The target is a DUF2288 domain-containing protein from a Porticoccaceae bacterium.

Target sequence: MDDLRDHLNLETGKISWRELQKHYAAGNVMAVCKGADLIEIAIAFHEDKRSRVESWLSDKTLFEIDDQLALKLHETDAEHWAVVIPPFVLVQET

Starting nanobody, numbered sequentially along the chain: QVQLQESGGGLVQAGGSLRLSCAASGSDEIPLSMGWYRQAPGKQREFVAISRRLLIIYAGSVKGRFTISRDNAKNTVYLQMNSLEPEDTAVYYCNVWDRTSGYWGQGTQVTVSA

The two are predicted to dock like this:
């Protein structure tokens, strides 16, 4: 049984941009594109899989939310899946 | 109970270098993560570089110019900042996480003049 994957799934929740914005303002948010496996990425963060994380950053599967995108997400109050791997909050639009 | 002592900020010309240090004290635990964030006037705080165990992540704007390192024996994190640009001007904050809580330093000013 994959206890880590199950644990991270249970800790993954839905959050509106309004609630997420404070984490974004603190600099802690990393976004995952639609279609990618949020929990697989969270596991890689938890297990310090540096080369995997660097690969996702390079191909833009994992990315920083810039101010232009943040404004759009604010205007739509976009809902995200969110999981916390301190210091990061990993998010994916629903 | 974790206390952070930052140092190394200052005024530097564009193209120059600075090295920031942050020592964590007040706990026997090895920190889960140590990292650097910055906030320019009128802007939101952004991460700069984070070392979480073996995972190291840089903000895109500093990758290739800045290098984070840790000395776990001293519970100290460093930020070597090379090729500084005026856009790097900000208050730089040390952030440290143990297993349960995050702690912030008071910040150190870095000013890069043209």
């Amino acid at each position: 049984m994959d206890d880590l994957r199950d644990h991270l799934n249970l800790e993954t929740g839905k959050i509106s941009w309004r609630e997420l914005q404070k984490h974004y303002a603190a600099g802690n948010v990393m976004a995952v594109c639609k279609g990618a496996d949020l929990i697989e990425i969270a596991i890689a963060f938890h297990e310090d899989k540096r080369s995997r994380v660097e690969s996702w950053l390079s191909d833009k599967t994992l990315f920083e939310i810039d101010d232009q995108l943040a404004l759009k997400l604010h205007e739509t109050d976009a809902e995200h899946w969110a999981v916390v791997i301190p210091p990061f909050v990993l998010v994916q639009e629903t | 109970q974790v206390q952070l002592q930052e140092s190394g900020g200052g005024l530097v010309q564009a193209g120059g270098s600075l090295r920031l240090s942050c020592a964590a004290s007040g706990s026997d635990e090895i920190p889960l993560s140590m990292g650097w964030y910055r906030q320019a006037p009128g802007k939101q705080r952004e991460f700069v570089a984070i070392s979480r165990r073996l995972l190291i992540i840089y903000a895109g704007s500093v990758k290739g110019r800045f290098t984070i390192s840790r000395d776990n024996a001293k519970n100290t994190v460093y930020l070597q900042m090379n090729s500084l640009e005026p856009e790097d001007t900000a208050v730089y904050y040390c952030n440290v996480w143990d297993r349960t809580s995050g702690y912030w330093g008071q910040g150190t000013q870095v000013t890069v003049s043209a």

All structures and binding outcomes described here are computational predictions, and none was measured.

## Variant 1: I50Y, R52K, L55N and A59Y

Together, these CDR2 replacements greatly reduced predicted binding, leaving no reliable pose. In the starting nanobody, Ile50 packed against target Pro87 and Phe88, and Leu55 against target Phe45, Asp48, Arg50 and Val53. Binder Arg52 hydrogen-bonded to the backbone of target Phe45 and Pro86 and formed a salt bridge with Asp48, while binder Ala59 grazed target Glu64. No single replacement could be blamed.

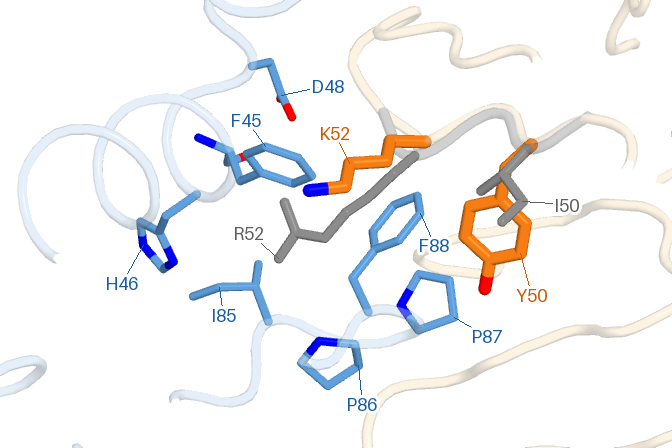
R52K and I50Y laid onto the earlier pose near target Phe45, Asp48 and Pro86 to Phe88, with old side chains gray, new ones orange and target residues blue. Throughout, dashed lines are the polar contacts of just the one model drawn; the description keeps to bonds found in a majority of the models.

## Variant 2: L55F

L55F was computed to be unfavorable. Phenylalanine reached the same four target residues as leucine, but neighboring binder Arg53 lost contact with target Asp48, and binder Ile56 with target Arg50. The larger ring may have disturbed the loop's fit.

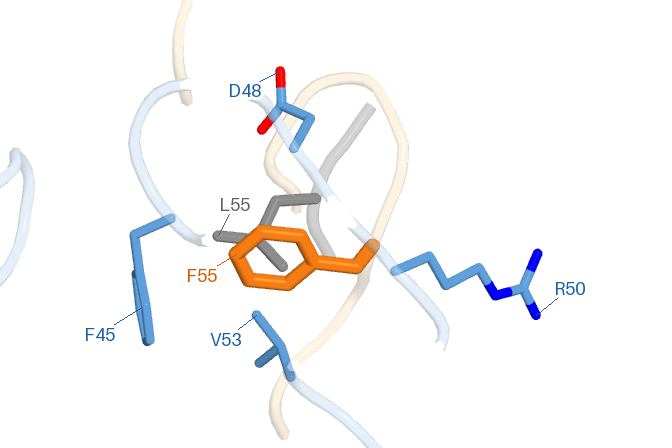
L55F beside target Phe45, Asp48, Arg50 and Val53.

## Variant 3: I50V

With I50V the modelled interface improved, and this became the working design. Valine, one carbon smaller, still packed against target Pro87 and Phe88. Elsewhere, binder Gln44 lost contact with target Tyr24, and binder Glu46 approached the like-charged target Glu64. These contacts did not explain the gain.

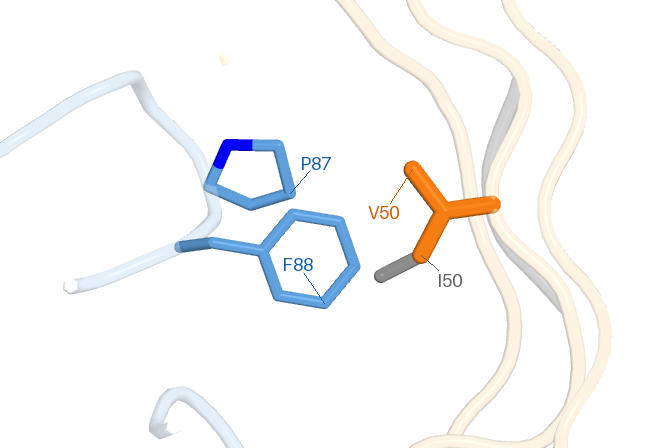
I50V beside target Pro87 and Phe88.

## Variant 4: L55D

Predicted binding fell sharply with L55D, and the complex could not be modelled with confidence. Leucine had rested against target Phe45, Arg50 and Val53. Aspartate might in principle pair with that arginine, but placing a charge against the two nonpolar residues probably cost too much.

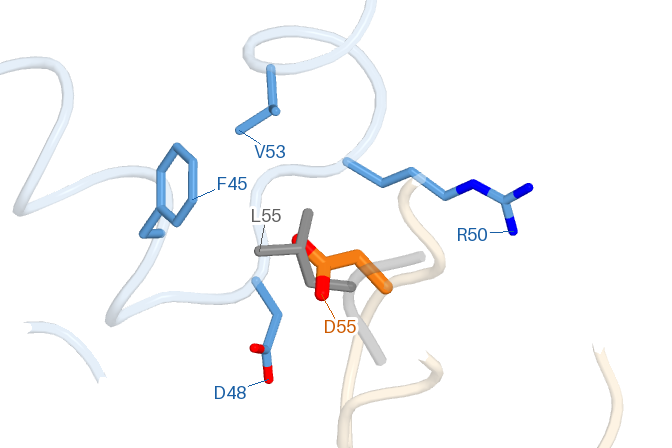
L55D laid onto the earlier pose near target Phe45, Asp48, Arg50 and Val53.

## Variant 5: L55I

L55I improved predicted binding and joined I50V in the working design. Isoleucine kept leucine's three target partners and also touched Asp48, while binder Ile57 traded contact with target Phe88 for target Leu57. The two side chains are equal in size, so branching closer to the backbone probably gave a better fit.

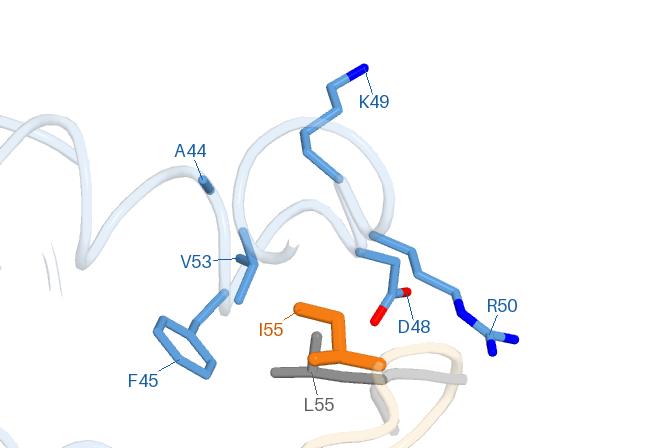
L55I among target Phe45, Asp48, Arg50 and Val53.

## Variant 6: R52F

The modelled interface deteriorated markedly with R52F. Phenylalanine packed against target Phe45, Ile85 and Pro86, but it could not reproduce arginine's hydrogen bonds to the backbone of Phe45 and Pro86. Those backbone groups apparently needed a donor, and new contacts elsewhere did not compensate.

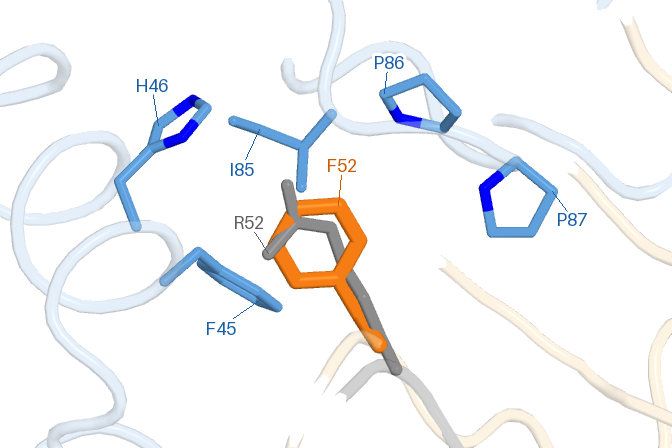
R52F beside target Phe45, Ile85 and Pro86.

## Variant 7: I57H

I57H, in CDR2, was computed to be strongly unfavorable and gave no dependable pose. Isoleucine had packed against target Phe45, Val53 and Leu57. Histidine's flat, polar ring was probably a poor match for this wholly hydrophobic patch.

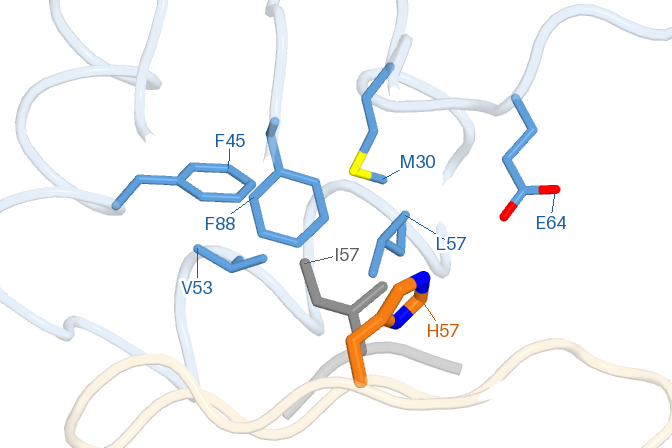
I57H near target Phe45, Val53, Leu57 and Phe88.

## Variant 8: I55M

Replacement I55M reduced predicted binding. Methionine retained target Phe45, Asp48, Arg50 and Val53 as partners, while binder Ile57 switched from target Leu57 back to Phe88. As with phenylalanine, hydrophobicity alone seemed insufficient here, and a long, flexible chain may have fitted less snugly than a compact one.

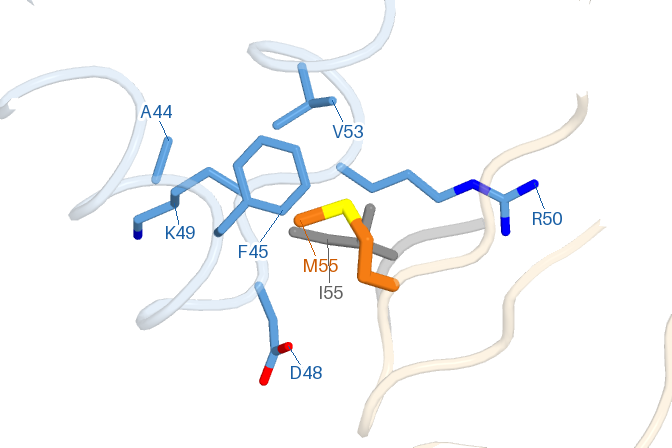
I55M among target Phe45, Asp48, Arg50 and Val53.

## Variant 9: L32Y, R52K, I56Y and N95D

This combination greatly reduced predicted binding, and no credible complex emerged. In the working design, CDR1 Leu32 had packed against target Pro86, CDR2 Ile56 had met target Arg50, and CDR3 Asn95 had brushed target Pro87. Lysine may have failed to reproduce the backbone hydrogen bonds made by binder Arg52, but it was never tested alone.

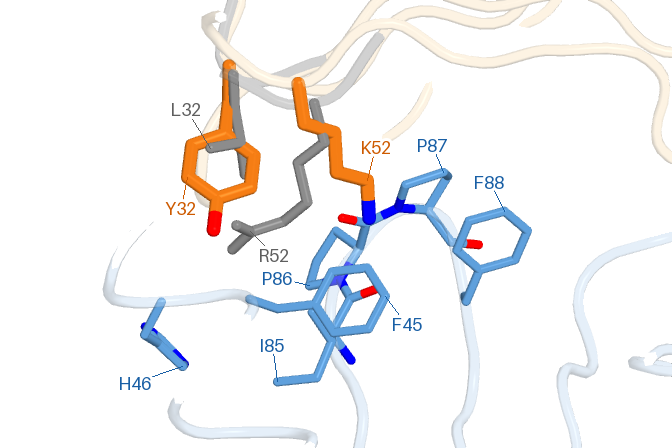
R52K and L32Y laid onto the earlier pose near target Phe45, Ile85, Pro86 and Pro87.

## Variant 10: V50M

The modelled interface deteriorated with V50M. Methionine still touched target Pro87 and Phe88, but the nanobody's framework suffered: Arg45 lost a backbone hydrogen bond with target Gly27, and Phe47 came away from target Met30 and Glu64. The longer side chain may have nudged the two surfaces apart.

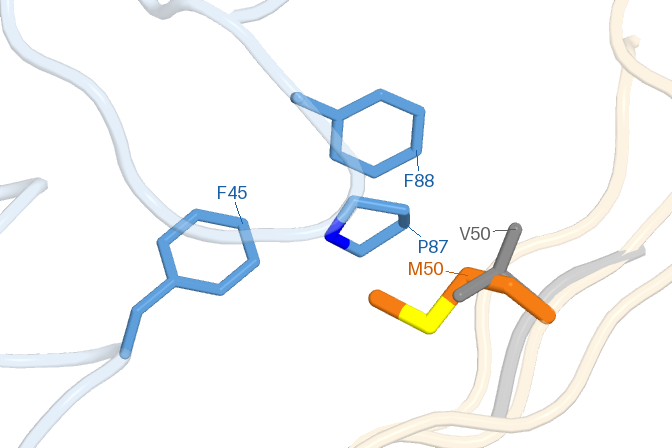
V50M beside target Phe45, Pro87 and Phe88.

## Variant 11: L32Y, V50F, I55L and I57G

These replacements were computed to be highly unfavorable as a set, and the pose became uncertain. They put aromatic rings where smaller residues had met target Pro86, Pro87 and Phe88, undid L55I, and removed the side chain that had packed against target Phe45, Val53 and Leu57. Both crowding and lost packing were plausible causes.

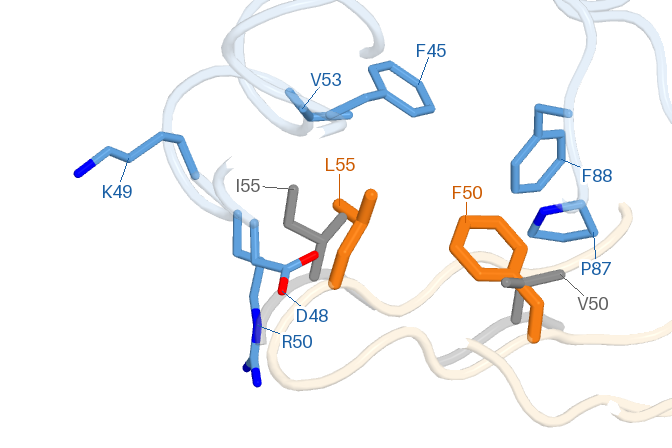
I55L and V50F near target Phe45, Arg50, Val53, Pro87 and Phe88.

## Variant 12: L32N

Predicted binding was reduced by L32N. Leucine had packed against target Pro86, whereas asparagine made no lasting contact with the target. The shorter, polar side chain probably gave up a small but useful nonpolar contact with the proline ring.

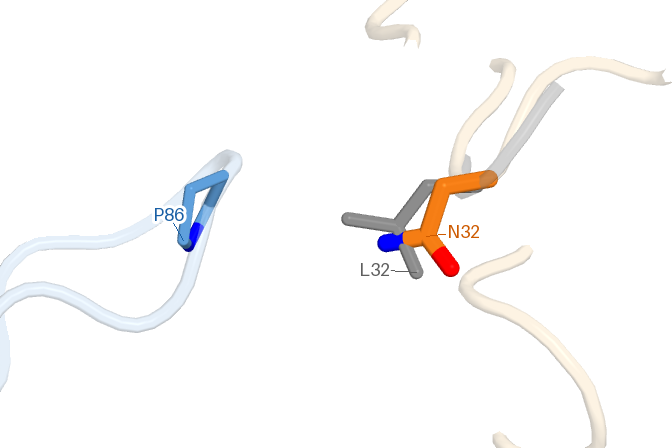
L32N near target Pro86.

## Variant 13: P31F, V50I, L54R and R99D

Predicted binding improved with this set, and all four replacements entered the working design alongside L55I. In CDR2, Leu54 had only packed against target Asp48, whereas Arg54 added a salt bridge and a backbone hydrogen bond to it. The restored Ile50 kept target Pro87 and Phe88 as partners, and binder Ile57 regained Phe88. Positions 31 in CDR1 and 99 in CDR3 had no persistent target contact before or after. The gain could not be assigned to any one replacement.

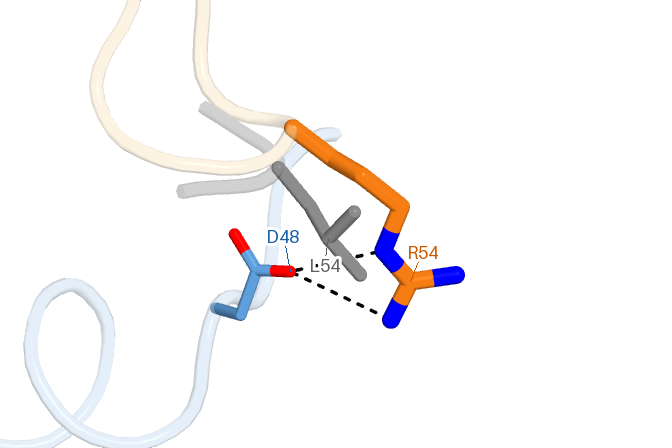
L54R beside target Asp48.

## Variant 14: S33W

S33W, in CDR1, caused a large reduction in predicted binding. Serine had only skimmed target Pro87, whereas tryptophan packed against target Phe45, Pro86 and Pro87 and hydrogen-bonded to the Pro86 backbone. However, binder Arg52 lost its packing against target Phe45 and Ile85. The bulky ring probably gained its contacts at the expense of a more valuable neighbor.

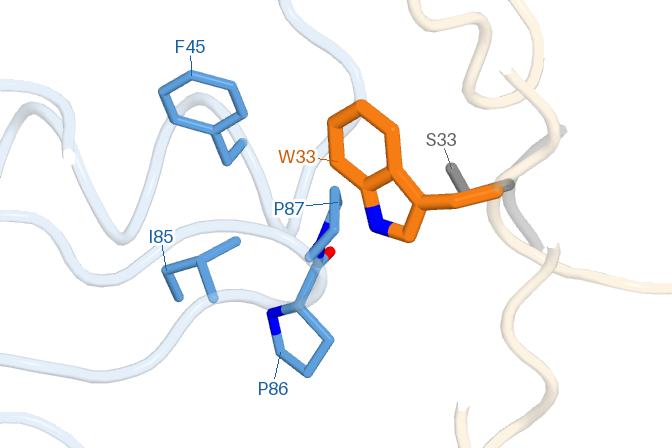
S33W beside target Phe45, Ile85, Pro86 and Pro87.

## Variant 15: I57K

With I57K the modelled interface deteriorated severely, and no trustworthy pose remained. Isoleucine now lay against target Phe45, Leu57 and Phe88, none of which could offset the likely cost of burying lysine's positive charge.

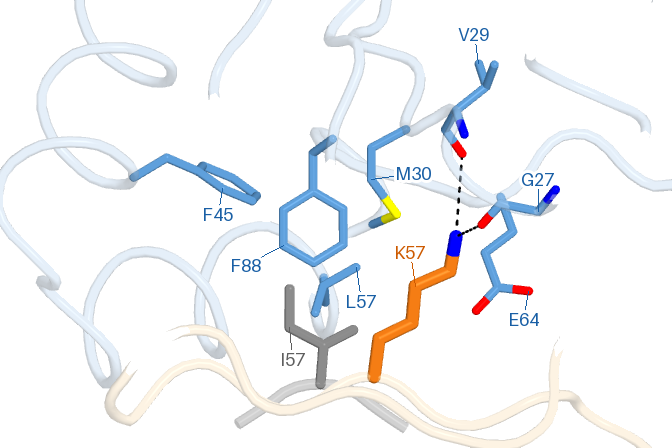
I57K near target Met30, Phe45, Leu57 and Phe88.

## Variant 16: I57D

I57D was computed to be very unfavorable, again without a reliable pose. Aspartate brought a negative charge to the patch formed by target Phe45, Leu57 and Phe88. Since histidine and both charges fared so poorly, this position most likely needed a nonpolar side chain.

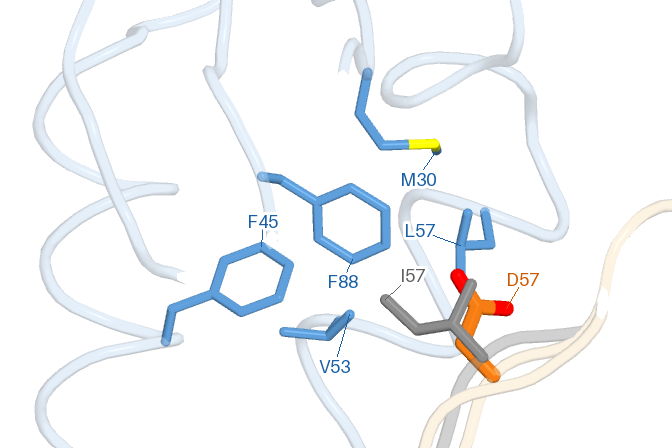
I57D laid onto the earlier pose near target Phe45, Val53, Leu57 and Phe88.

## Variant 17: L32M

L32M left predicted binding essentially unchanged and was not carried forward. Leucine by now touched target Pro86 only lightly, and methionine did the same. Alongside the asparagine result, this suggested that nonpolar character mattered more here than exact shape.

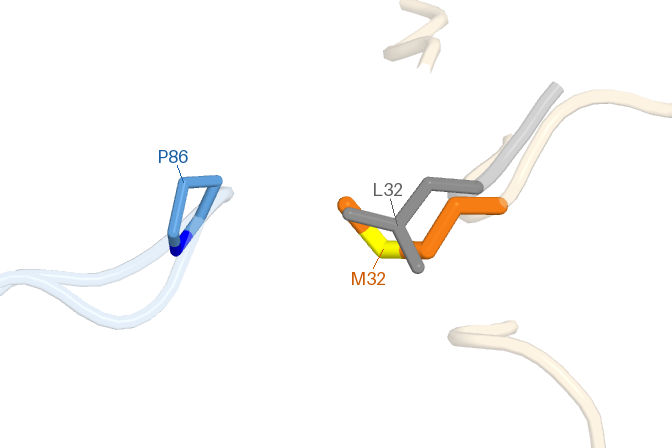
L32M near target Pro86.

## Variant 18: R54E

The modelled interface was about as good with R54E, and the working design kept arginine. Glutamate lost the salt bridge with target Asp48 but preserved the packing and the backbone hydrogen bond. Because reversing the charge mattered so little, the salt bridge was unlikely to explain the gain in variant 13.

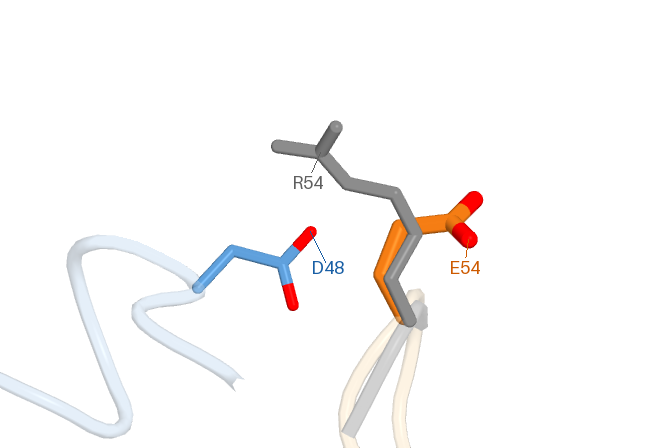
R54E beside target Asp48.

## What the predictions favor

The best design overall was variant 13, which differed from the start by P31F, L54R, L55I and R99D. Its predicted binding was greatly improved, and its interface was modelled with confidence.

Final sequence: QVQLQESGGGLVQAGGSLRLSCAASGSDEIFLSMGWYRQAPGKQREFVAISRRRIIIYAGSVKGRFTISRDNAKNTVYLQMNSLEPEDTAVYYCNVWDDTSGYWGQGTQVTVSA

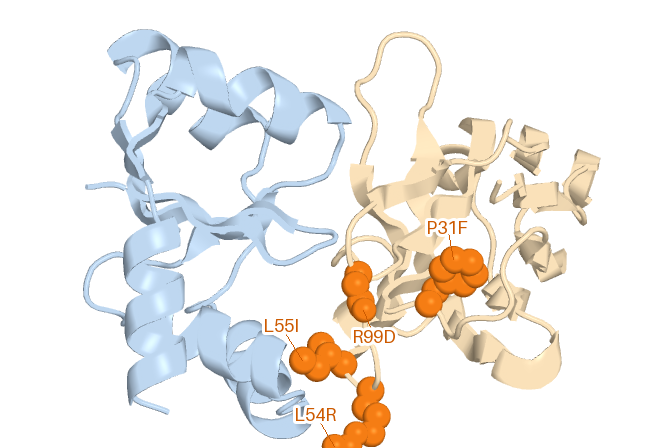
The whole final complex, with the target pale blue, the binder pale orange and side chains that differ from the start as orange spheres.

Against this target, the predictions favor a CDR2 that combines compact hydrophobic side chains with a well-placed hydrogen-bond donor. Binder position 55 did best with isoleucine against target Phe45 and Val53, and position 57 with isoleucine against target Phe45, Leu57 and Phe88. Position 50 suited a small branched residue over target Pro87 and Phe88: valine was better in the direct comparison, although the final design carried isoleucine. Binder Arg52 supplied the hydrogen bonds to the backbone of target Phe45 and Pro86.

At the margins, binder position 32 favored a nonpolar residue, and position 54 accepted either charge. The nanobody's framework Tyr37, Gln44 and Arg45 met target residues 24 to 27, its Phe47 met target Met30, and its CDR3 Trp97 met target Pro86 and Pro87, but none of these was varied.

The predictions argue against polar or charged side chains at binder position 57, against aspartate, phenylalanine or methionine at 55, and against methionine at 50. They also disfavor large rings that replace Arg52 or crowd it from position 33, even when those rings add contacts.